Mutating a minibinder against a GyrI-like protein

The target is a GyrI-like small molecule binding domain-containing protein from Actinomycetota.

Target sequence: MTDRDLHSINDAPAIDYDHASDEPELVRAPRTTFVSVSGAGAPATPVWHRKKRLVTDIARQLATVGLAPEGQPAEHLQYHYLPSMPPTNIADFYSVNPLTELHYRALARVADDLTREDIAAARRTAPSPFDDDDEVEIHVIDQQLVIQVMHRGPFANELATLARLGVAADSFGVARSGPHQEIHLDPFTLDTPQDTLRTILRDPVS

Starting binder sequence: MKVPIEKLDKLVDELYEELKAKYDVKKLTVEEVIDHVKEFGGEKGVPSDDSDSLWYMSAELRRKIREL

The two are predicted to dock like this:
Amino acid sequence: MTDRDLHSINDAPAIDYDHASDEPELVRAPRTTFVSVSGAGAPATPVWHRKKRLVTDIARQLATVGLAPEGQPAEHLQYHYLPSMPPTNIADFYSVNPLTELHYRALARVADDLTREDIAAARRTAPSPFDDDDEVEIHVIDQQLVIQVMHRGPFANELATLARLGVAADSFGVARSGPHQEIHLDPFTLDTPQDTLRTILRDPVS
Amino acid sequence: MKVPIEKLDKLVDELYEELKAKYDVKKLTVEEVIDHVKEFGGEKGVPSDDSDSLWYMSAELRRKIREL
């Protein structure tokens, strides 16, 4: 079997969801269930940080009753532009359309058998401020072929890492087939130094 | 990219005014922003204080250049 055959989802190696290599890799991400909240606009704003905190606080509460992984939740994001907007590839995802038109989900991993009643209970006890406009949803990402790489350090360097990921996707003969994904493995706020932060850059591909 | 430096400077100034109305961005020099518009960046290490601003400006400048 050649490297060209690895773009098939059944032939790609499976990964742990919150793990990536320092070199671009084509792998199979397993089906995973999340709690999520949607947002719009550029990342790194106070509202973006608040929504990330909301979902991770809910996941932390769910973990106390066995409905989410224990420990510090990784902070997941999905990003997309509306279908009416010009299409983007991997390398230029953030550089075709205005950042004000960006849409996202902030997500945290939870158990597959989660119910809306479980979310309601966790939300009542979570420390994050309650806002009636925050619609917390159950969101499932099915098993998918992804191209991904670990990004280490400041977010400013992400555009260069995305360019590397795009070159790798071309080498594998694949193209992005869904929302761009980022997984922040280390917690951070507006004031956190970025030089040691780890971020998985991941794109579903076909 | 074959854009005169004077035009790039004007684009960076316009983008800064646009972005600061919406986001907490720092004023950066045109040279700092252009280095991040280059395909692989120009330098190792970015000061954490500038990172979000460089990210915003680099992405938006690339978009403006595409529109020329």

All the structures and binding effects described here are predicted by computation, and none has been measured.

The first mutant changes binder valine 46 to tyrosine. Val46 lies in a loop and rests against the target's Pro154 and Ala156. With tyrosine in place, the binder is predicted to fall far short of the starting design, which serves as the baseline until a mutant surpasses it. No reliable bound arrangement emerges. A large ring with a polar tip may be a poor substitute for a compact hydrocarbon beside these small nonpolar residues.

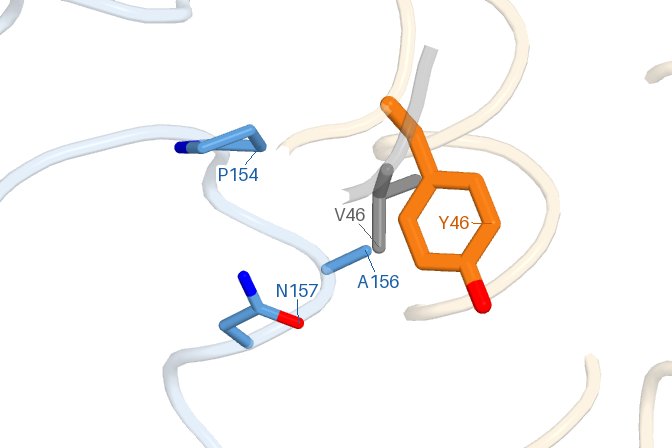
Valine 46 to tyrosine, overlaid on the earlier pose, with the old side chain gray, the new one orange, and target Pro154, Ala156 and Asn157 blue. These views use one predicted model apiece and draw its polar contacts as dashes; only those that persist from model to model count as bonds in the text.

The next mutant changes phenylalanine 40 to methionine in the binder's second helix, where Phe40 only grazes target Ala160. Its predicted affinity is far lower than the baseline's. Met40 actually sits more firmly against Ala160, so the contacts do not explain the loss. Perhaps the aromatic ring supports the binder's own fold.

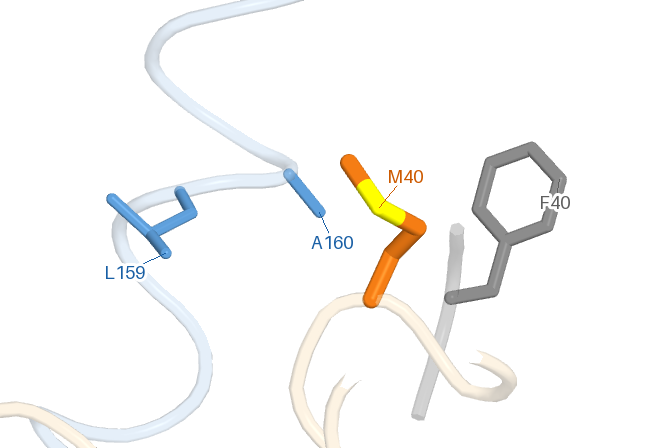
Phenylalanine 40 to methionine near target Leu159 and Ala160, with the old binder overlaid on the new pose.

A double mutant changes valine 46 to asparagine and glutamate 60 to methionine. Val46 touches target Pro154 and Ala156, while Glu60, in the binder's third helix, lies against target Leu99 and hydrogen bonds to its backbone. According to the prediction, this mutant binds much worse than the baseline. Its placement on the target is uncertain. Asparagine makes a nonpolar contact polar, and methionine cannot reproduce the glutamate's hydrogen bond, so either could be responsible.

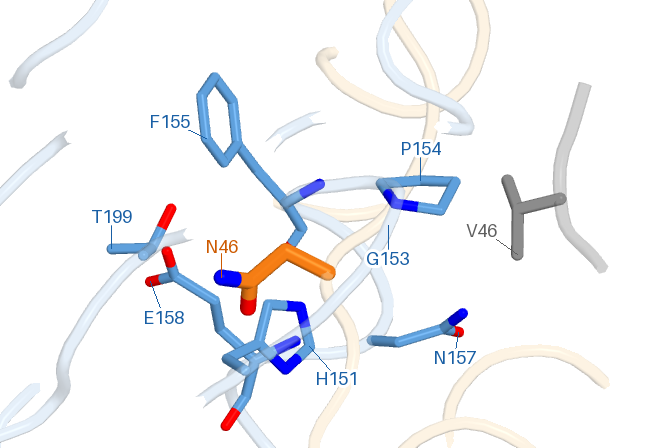
Valine 46 to asparagine, overlaid on the earlier pose, with target residues including Pro154, Phe155 and Asn157.

Another mutant changes leucine 54 to valine in the third helix, where Leu54 meets target Ala156. When this mutation enters the baseline, predicted binding declines steeply, and no well-defined complex is found. Valine is shorter and may fail to reach Ala156. It also branches next to the backbone, which generally suits a helix less well.

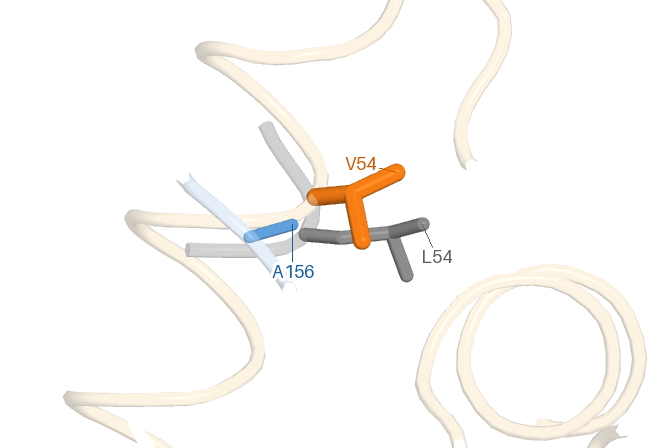
Leucine 54 to valine beside target Ala156.

Leucine 54 to valine is next paired with serine 58 to asparagine. Ser58 sits one helical turn beyond the Leu54 contact with target Ala156 and brushes target Leu159. Incorporating both mutations is expected to reduce affinity greatly relative to the baseline. The binder again has no dependable position. Since Val54 is damaging alone, the result suggests that Asn58 cannot rescue it, but says little else about position 58.

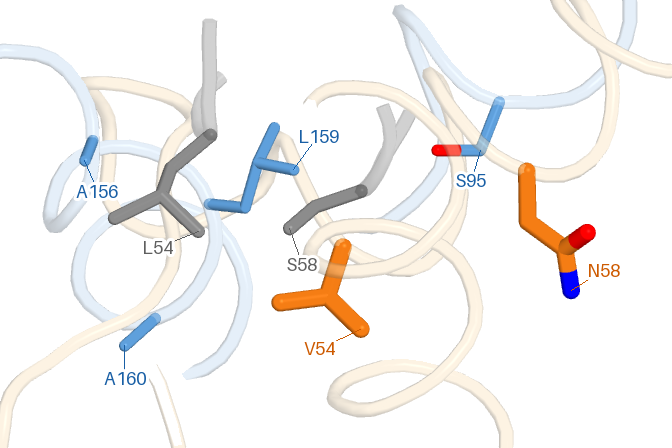
Leucine 54 to valine and serine 58 to asparagine, overlaid on the earlier pose, with target Ser95, Ala156, Leu159 and Ala160.

The following mutant changes serine 48 to glutamate and tryptophan 55 to methionine. Ser48, in a binder loop, touches target Pro193 and hydrogen bonds to the backbone of target Gln194. Trp55, in the third helix, lies among the target's Pro43, Tyr94, Leu99, Phe155 and Ala156. For this pair, computed binding drops far below the baseline. The new contacts cannot be assigned with confidence. A longer, charged residue may disturb the loop, or methionine may fit the tryptophan's site poorly, and this mutant cannot separate the two.

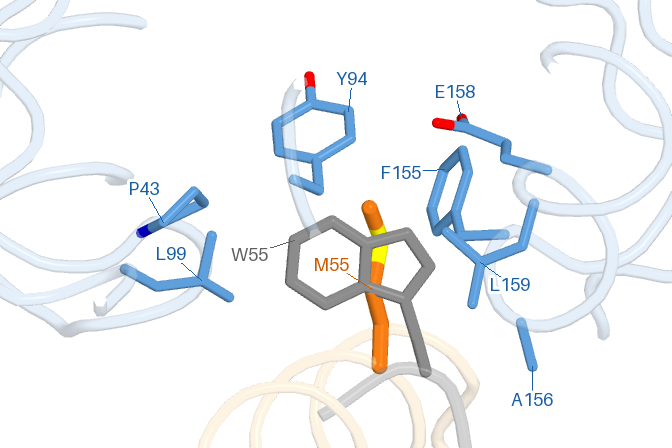
Tryptophan 55 to methionine among target residues including Pro43, Tyr94, Leu99 and Phe155.

The next mutation is valine 46 to threonine, again at the loop contact with target Pro154 and Ala156. With threonine in place, the modelled binder underperforms the baseline by a wide margin and finds no convincing seat on the target. Threonine has nearly the shape of valine, with a hydroxyl in place of a methyl group. Tyrosine, asparagine and threonine differ in size but all add a polar group, which suggests that this position favors a purely nonpolar side chain.

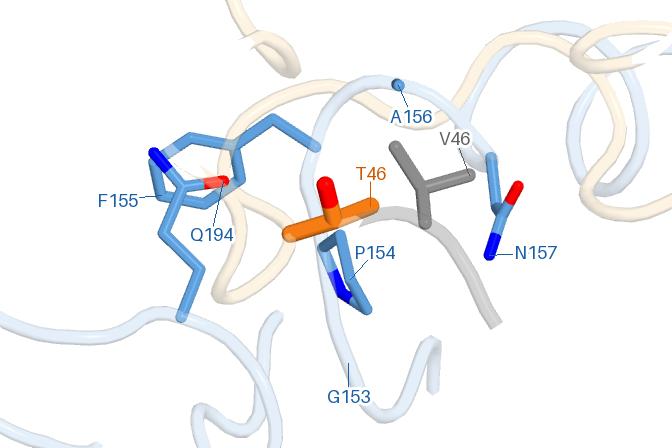
Valine 46 to threonine, overlaid on the earlier pose, with target residues including Pro154, Ala156 and Gln194.

A single mutant now changes tryptophan 55 to glutamine, replacing the ring that contacts target Pro43, Tyr94, Leu99, Phe155 and Ala156. Predicted affinity is higher than that of the starting design, and this mutant becomes the baseline. Gln55 still touches Phe155 and Ala156, and it hydrogen bonds to the Phe155 backbone and to target Glu158.

The whole binder also shifts. Its Met1 settles against target Ala44, forming a hydrogen bond between their backbones, and its Val30 reaches target Leu159. Meanwhile, binder Lys22 leaves target Thr100, and binder Tyr23 leaves target Ala42 and Thr45. The gain may come from the amide satisfying polar groups beside the hydrophobic patch, from the new placement, or from both.

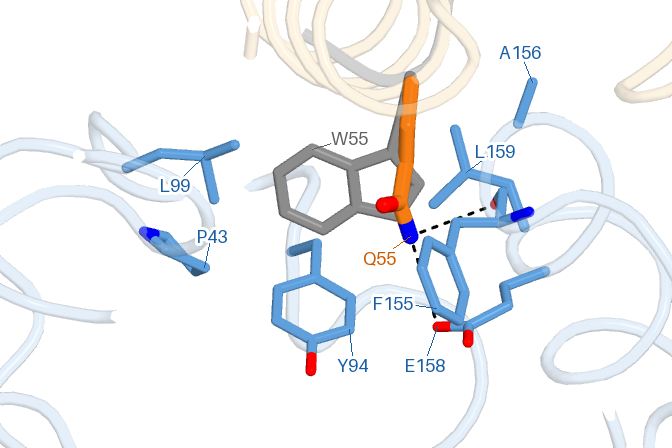
Tryptophan 55 to glutamine among target residues including Phe155, Ala156 and Glu158.

On the Gln55 baseline, the next mutant changes serine 51 to leucine. Ser51, early in the third helix, touches target Pro154 and hydrogen bonds to target Gln194. The prediction has this mutant binding far worse than the baseline, with no trustworthy bound structure. Leucine lacks the hydroxyl for that bond, and its bulk probably crowds a place where the two chains approach closely.

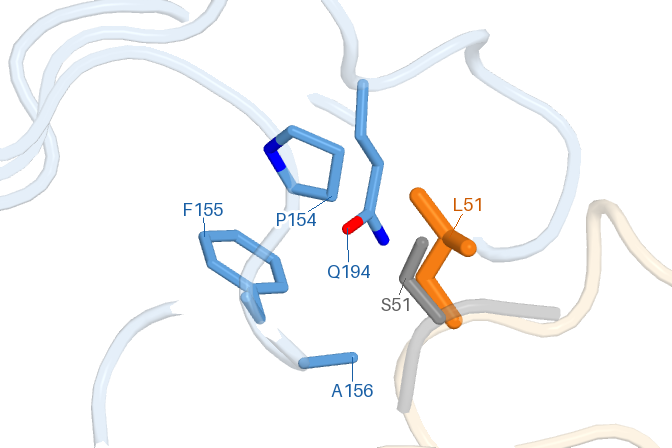
Serine 51 to leucine near target Pro154, Phe155, Ala156 and Gln194.

One position along, aspartate 52 to glutamate alters a binder residue that rests on target Ala44. When this mutation is introduced into the baseline, modelled binding weakens sharply. The geometry of the complex is left unresolved. Because the charge is unchanged, the likely difficulty is the added length and flexibility of the side chain.

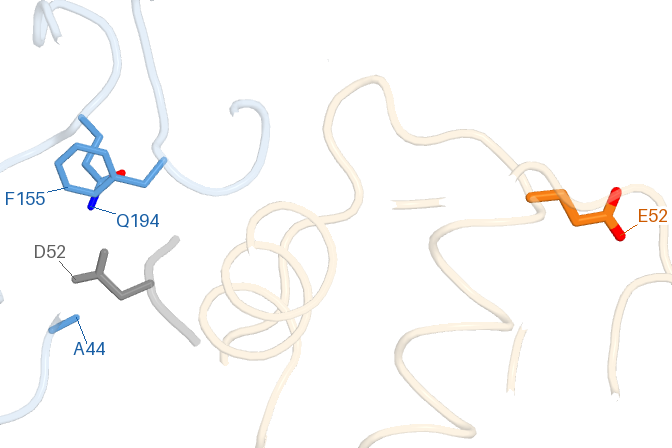
Aspartate 52 to glutamate, overlaid on the earlier pose, with target Ala44, Phe155 and Gln194.

The next mutant changes glycine 41 to alanine in the second helix, where Gly41 has no persistent contact with the target. Incorporating alanine is predicted to boost affinity over the baseline, so Ala41 is carried forward with Gln55. The alanine makes no lasting target contact either, but the interface adjusts elsewhere. Binder Ile34 gains a contact with target Ala160, binder Ser51 meets target Ala156, and the hydrogen bond to target Gln194 passes from binder Ser51 to Asp52. Gln55 gives up its bond to the target's Phe155 backbone and its contact with Ala156. Alanine favors helices more than glycine does, so it may act indirectly by steadying the second helix.

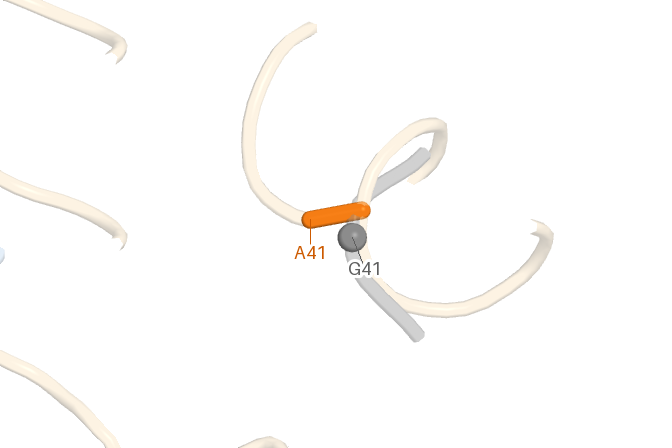
Glycine 41 to alanine, with no target residue near enough to be drawn.

A further mutant changes lysine 2 to histidine and glutamate 60 to tryptophan. Lys2, in the binder's opening loop, skims target Leu190 and Asp191, and Glu60 hydrogen bonds to the backbone of target Leu99. Here predicted binding goes down heavily, and the baseline stands. His2 lies against Leu190 and bonds to its backbone, Trp60 leans on target Pro98, and binder Arg63 gains a bond to the backbone of target Val96. However, Leu99 loses both its bond to Glu60 and its contact with binder Ala59. Those losses may outweigh the additions, although neither mutation is tested alone.

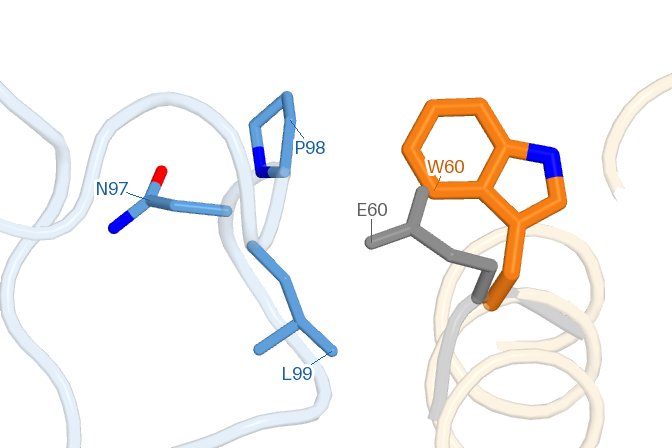
Glutamate 60 to tryptophan beside target Asn97, Pro98 and Leu99.

The next mutation, glutamate 32 to aspartate, shortens a second-helix residue that has no regular partner on the target. With aspartate in place, the binder is predicted to roughly match the baseline, which stays as it is. Asp32 likewise forms no stable target contact. Keeping the same charge outside the interface presumably changes little that the target can sense.

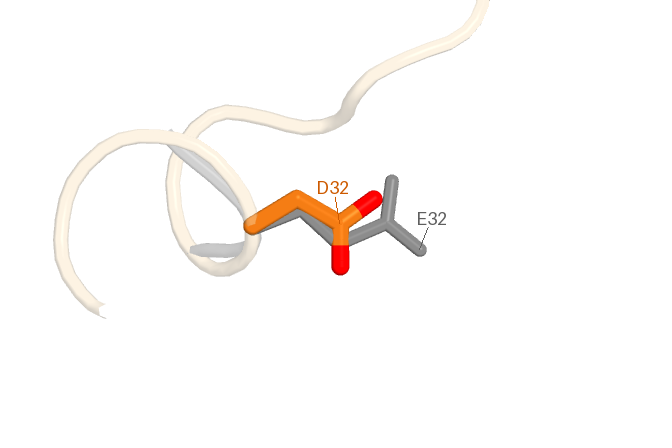
Glutamate 32 to aspartate, with no target residue close enough to appear.

Another double mutant changes tyrosine 56 to leucine and arginine 62 to histidine, both in the third helix. Tyr56 contacts target Leu99, while Arg62 forms a salt bridge with target Asp92 and a hydrogen bond with target Ser95. Computed affinity is much lower than the baseline's. Leu56 keeps the Leu99 contact, and His62 touches and bonds to Ser95, but the salt bridge is gone. The bond to target Gln194 also moves from binder Asp52 back to Ser51. Histidine is shorter than arginine and mostly uncharged, making the lost bridge a plausible cause, though removing the tyrosine ring may matter too.

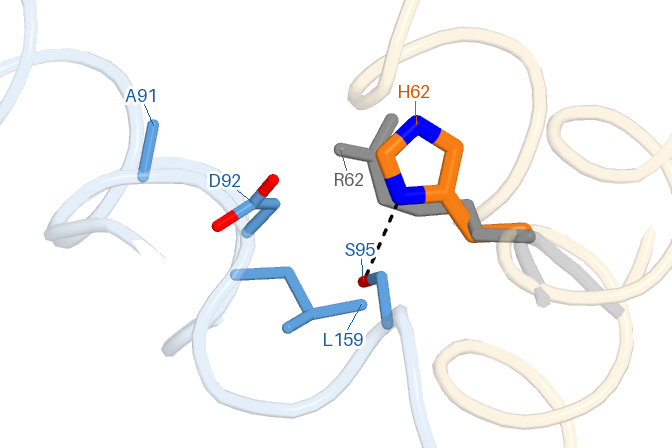
Arginine 62 to histidine near target Ala91, Asp92, Ser95 and Leu159.

The next mutant combines glutamate 32 to aspartate with glutamine 55 to tryptophan. Glu32 has no steady target partner, and Gln55 touches target Phe155 and hydrogen bonds to target Glu158. According to the prediction, this mutant binds better than the baseline, and both mutations are kept. Trp55 spreads across target Pro43, Tyr94, Leu99, Phe155 and Leu159 while retaining the bond to Glu158. Farther along the helix, the Ala59 backbone bonds to target Ser95, Glu60 settles against Leu99, and Arg66 reaches Ser95.

Since Asp32 alone makes little difference, the tryptophan probably supplies the gain. Yet replacing this same residue is favorable in the starting design, where it has no bond to Glu158. With Ala41 present and the binder repositioned, the ring may be able to offer hydrophobic contact and a hydrogen bond together.

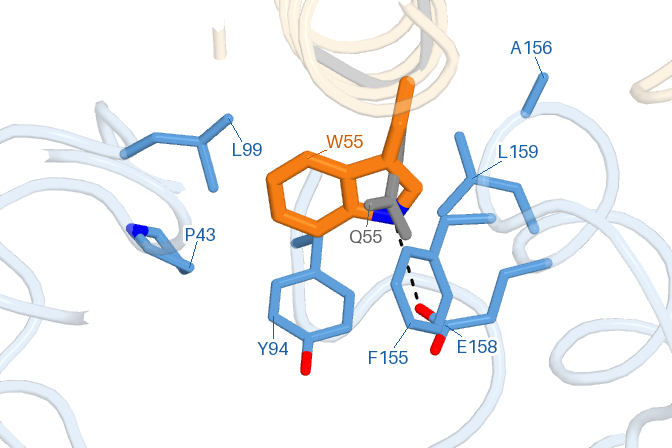
Glutamine 55 to tryptophan among target residues including Pro43, Tyr94, Leu99, Phe155, Glu158 and Leu159.

This mutant is the best design overall. It differs from the start only by glutamate 32 to aspartate and glycine 41 to alanine, yet it is predicted to bind far better, with a confidently modelled interface.

Final binder sequence: MKVPIEKLDKLVDELYEELKAKYDVKKLTVEDVIDHVKEFAGEKGVPSDDSDSLWYMSAELRRKIREL

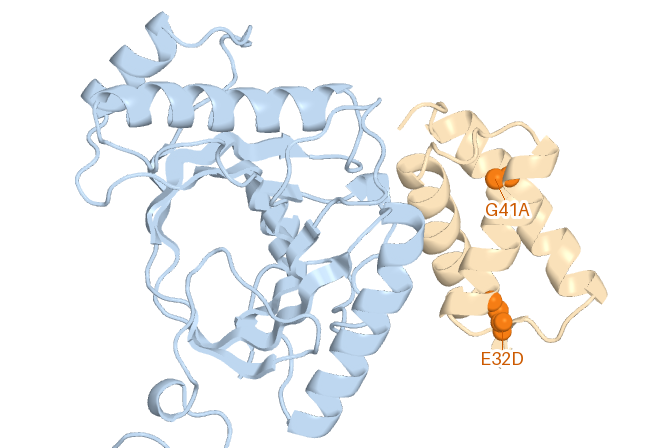
The final complex, with the target pale blue, the binder pale orange, and the changed side chains, Asp32 and Ala41, as orange spheres.

The predictions favor a binder whose third helix carries most of the interface. Position 55 does best with a side chain that both lies against target Phe155 and donates a hydrogen bond to target Glu158, with tryptophan preferred in the final setting. Around it, the favored design has a small serine at 51, a short aspartate at 52, and leucine at 54 against target Ala156. Binder Tyr56, Ala59 and Glu60 gather around target Leu99, Arg63 lies along the target loop from Ser95 to Pro98, and the long, positive Arg62 and Arg66 pair with target Asp92. The preferences at 56, 60 and 62 are less certain because they come from double mutants, and those at 59, 63 and 66 rest on contacts alone.

Outside that helix, the predictions favor nonpolar residues at 30 and 34 near target Ala160, a helix-forming alanine at 41, and retention of Phe40 and Val46. They disfavor polar groups at 46, added bulk at 51, added length at 52, and a shorter branched residue at 54, and they suggest caution over any mutation that sacrifices the hold on target Leu99 or Asp92.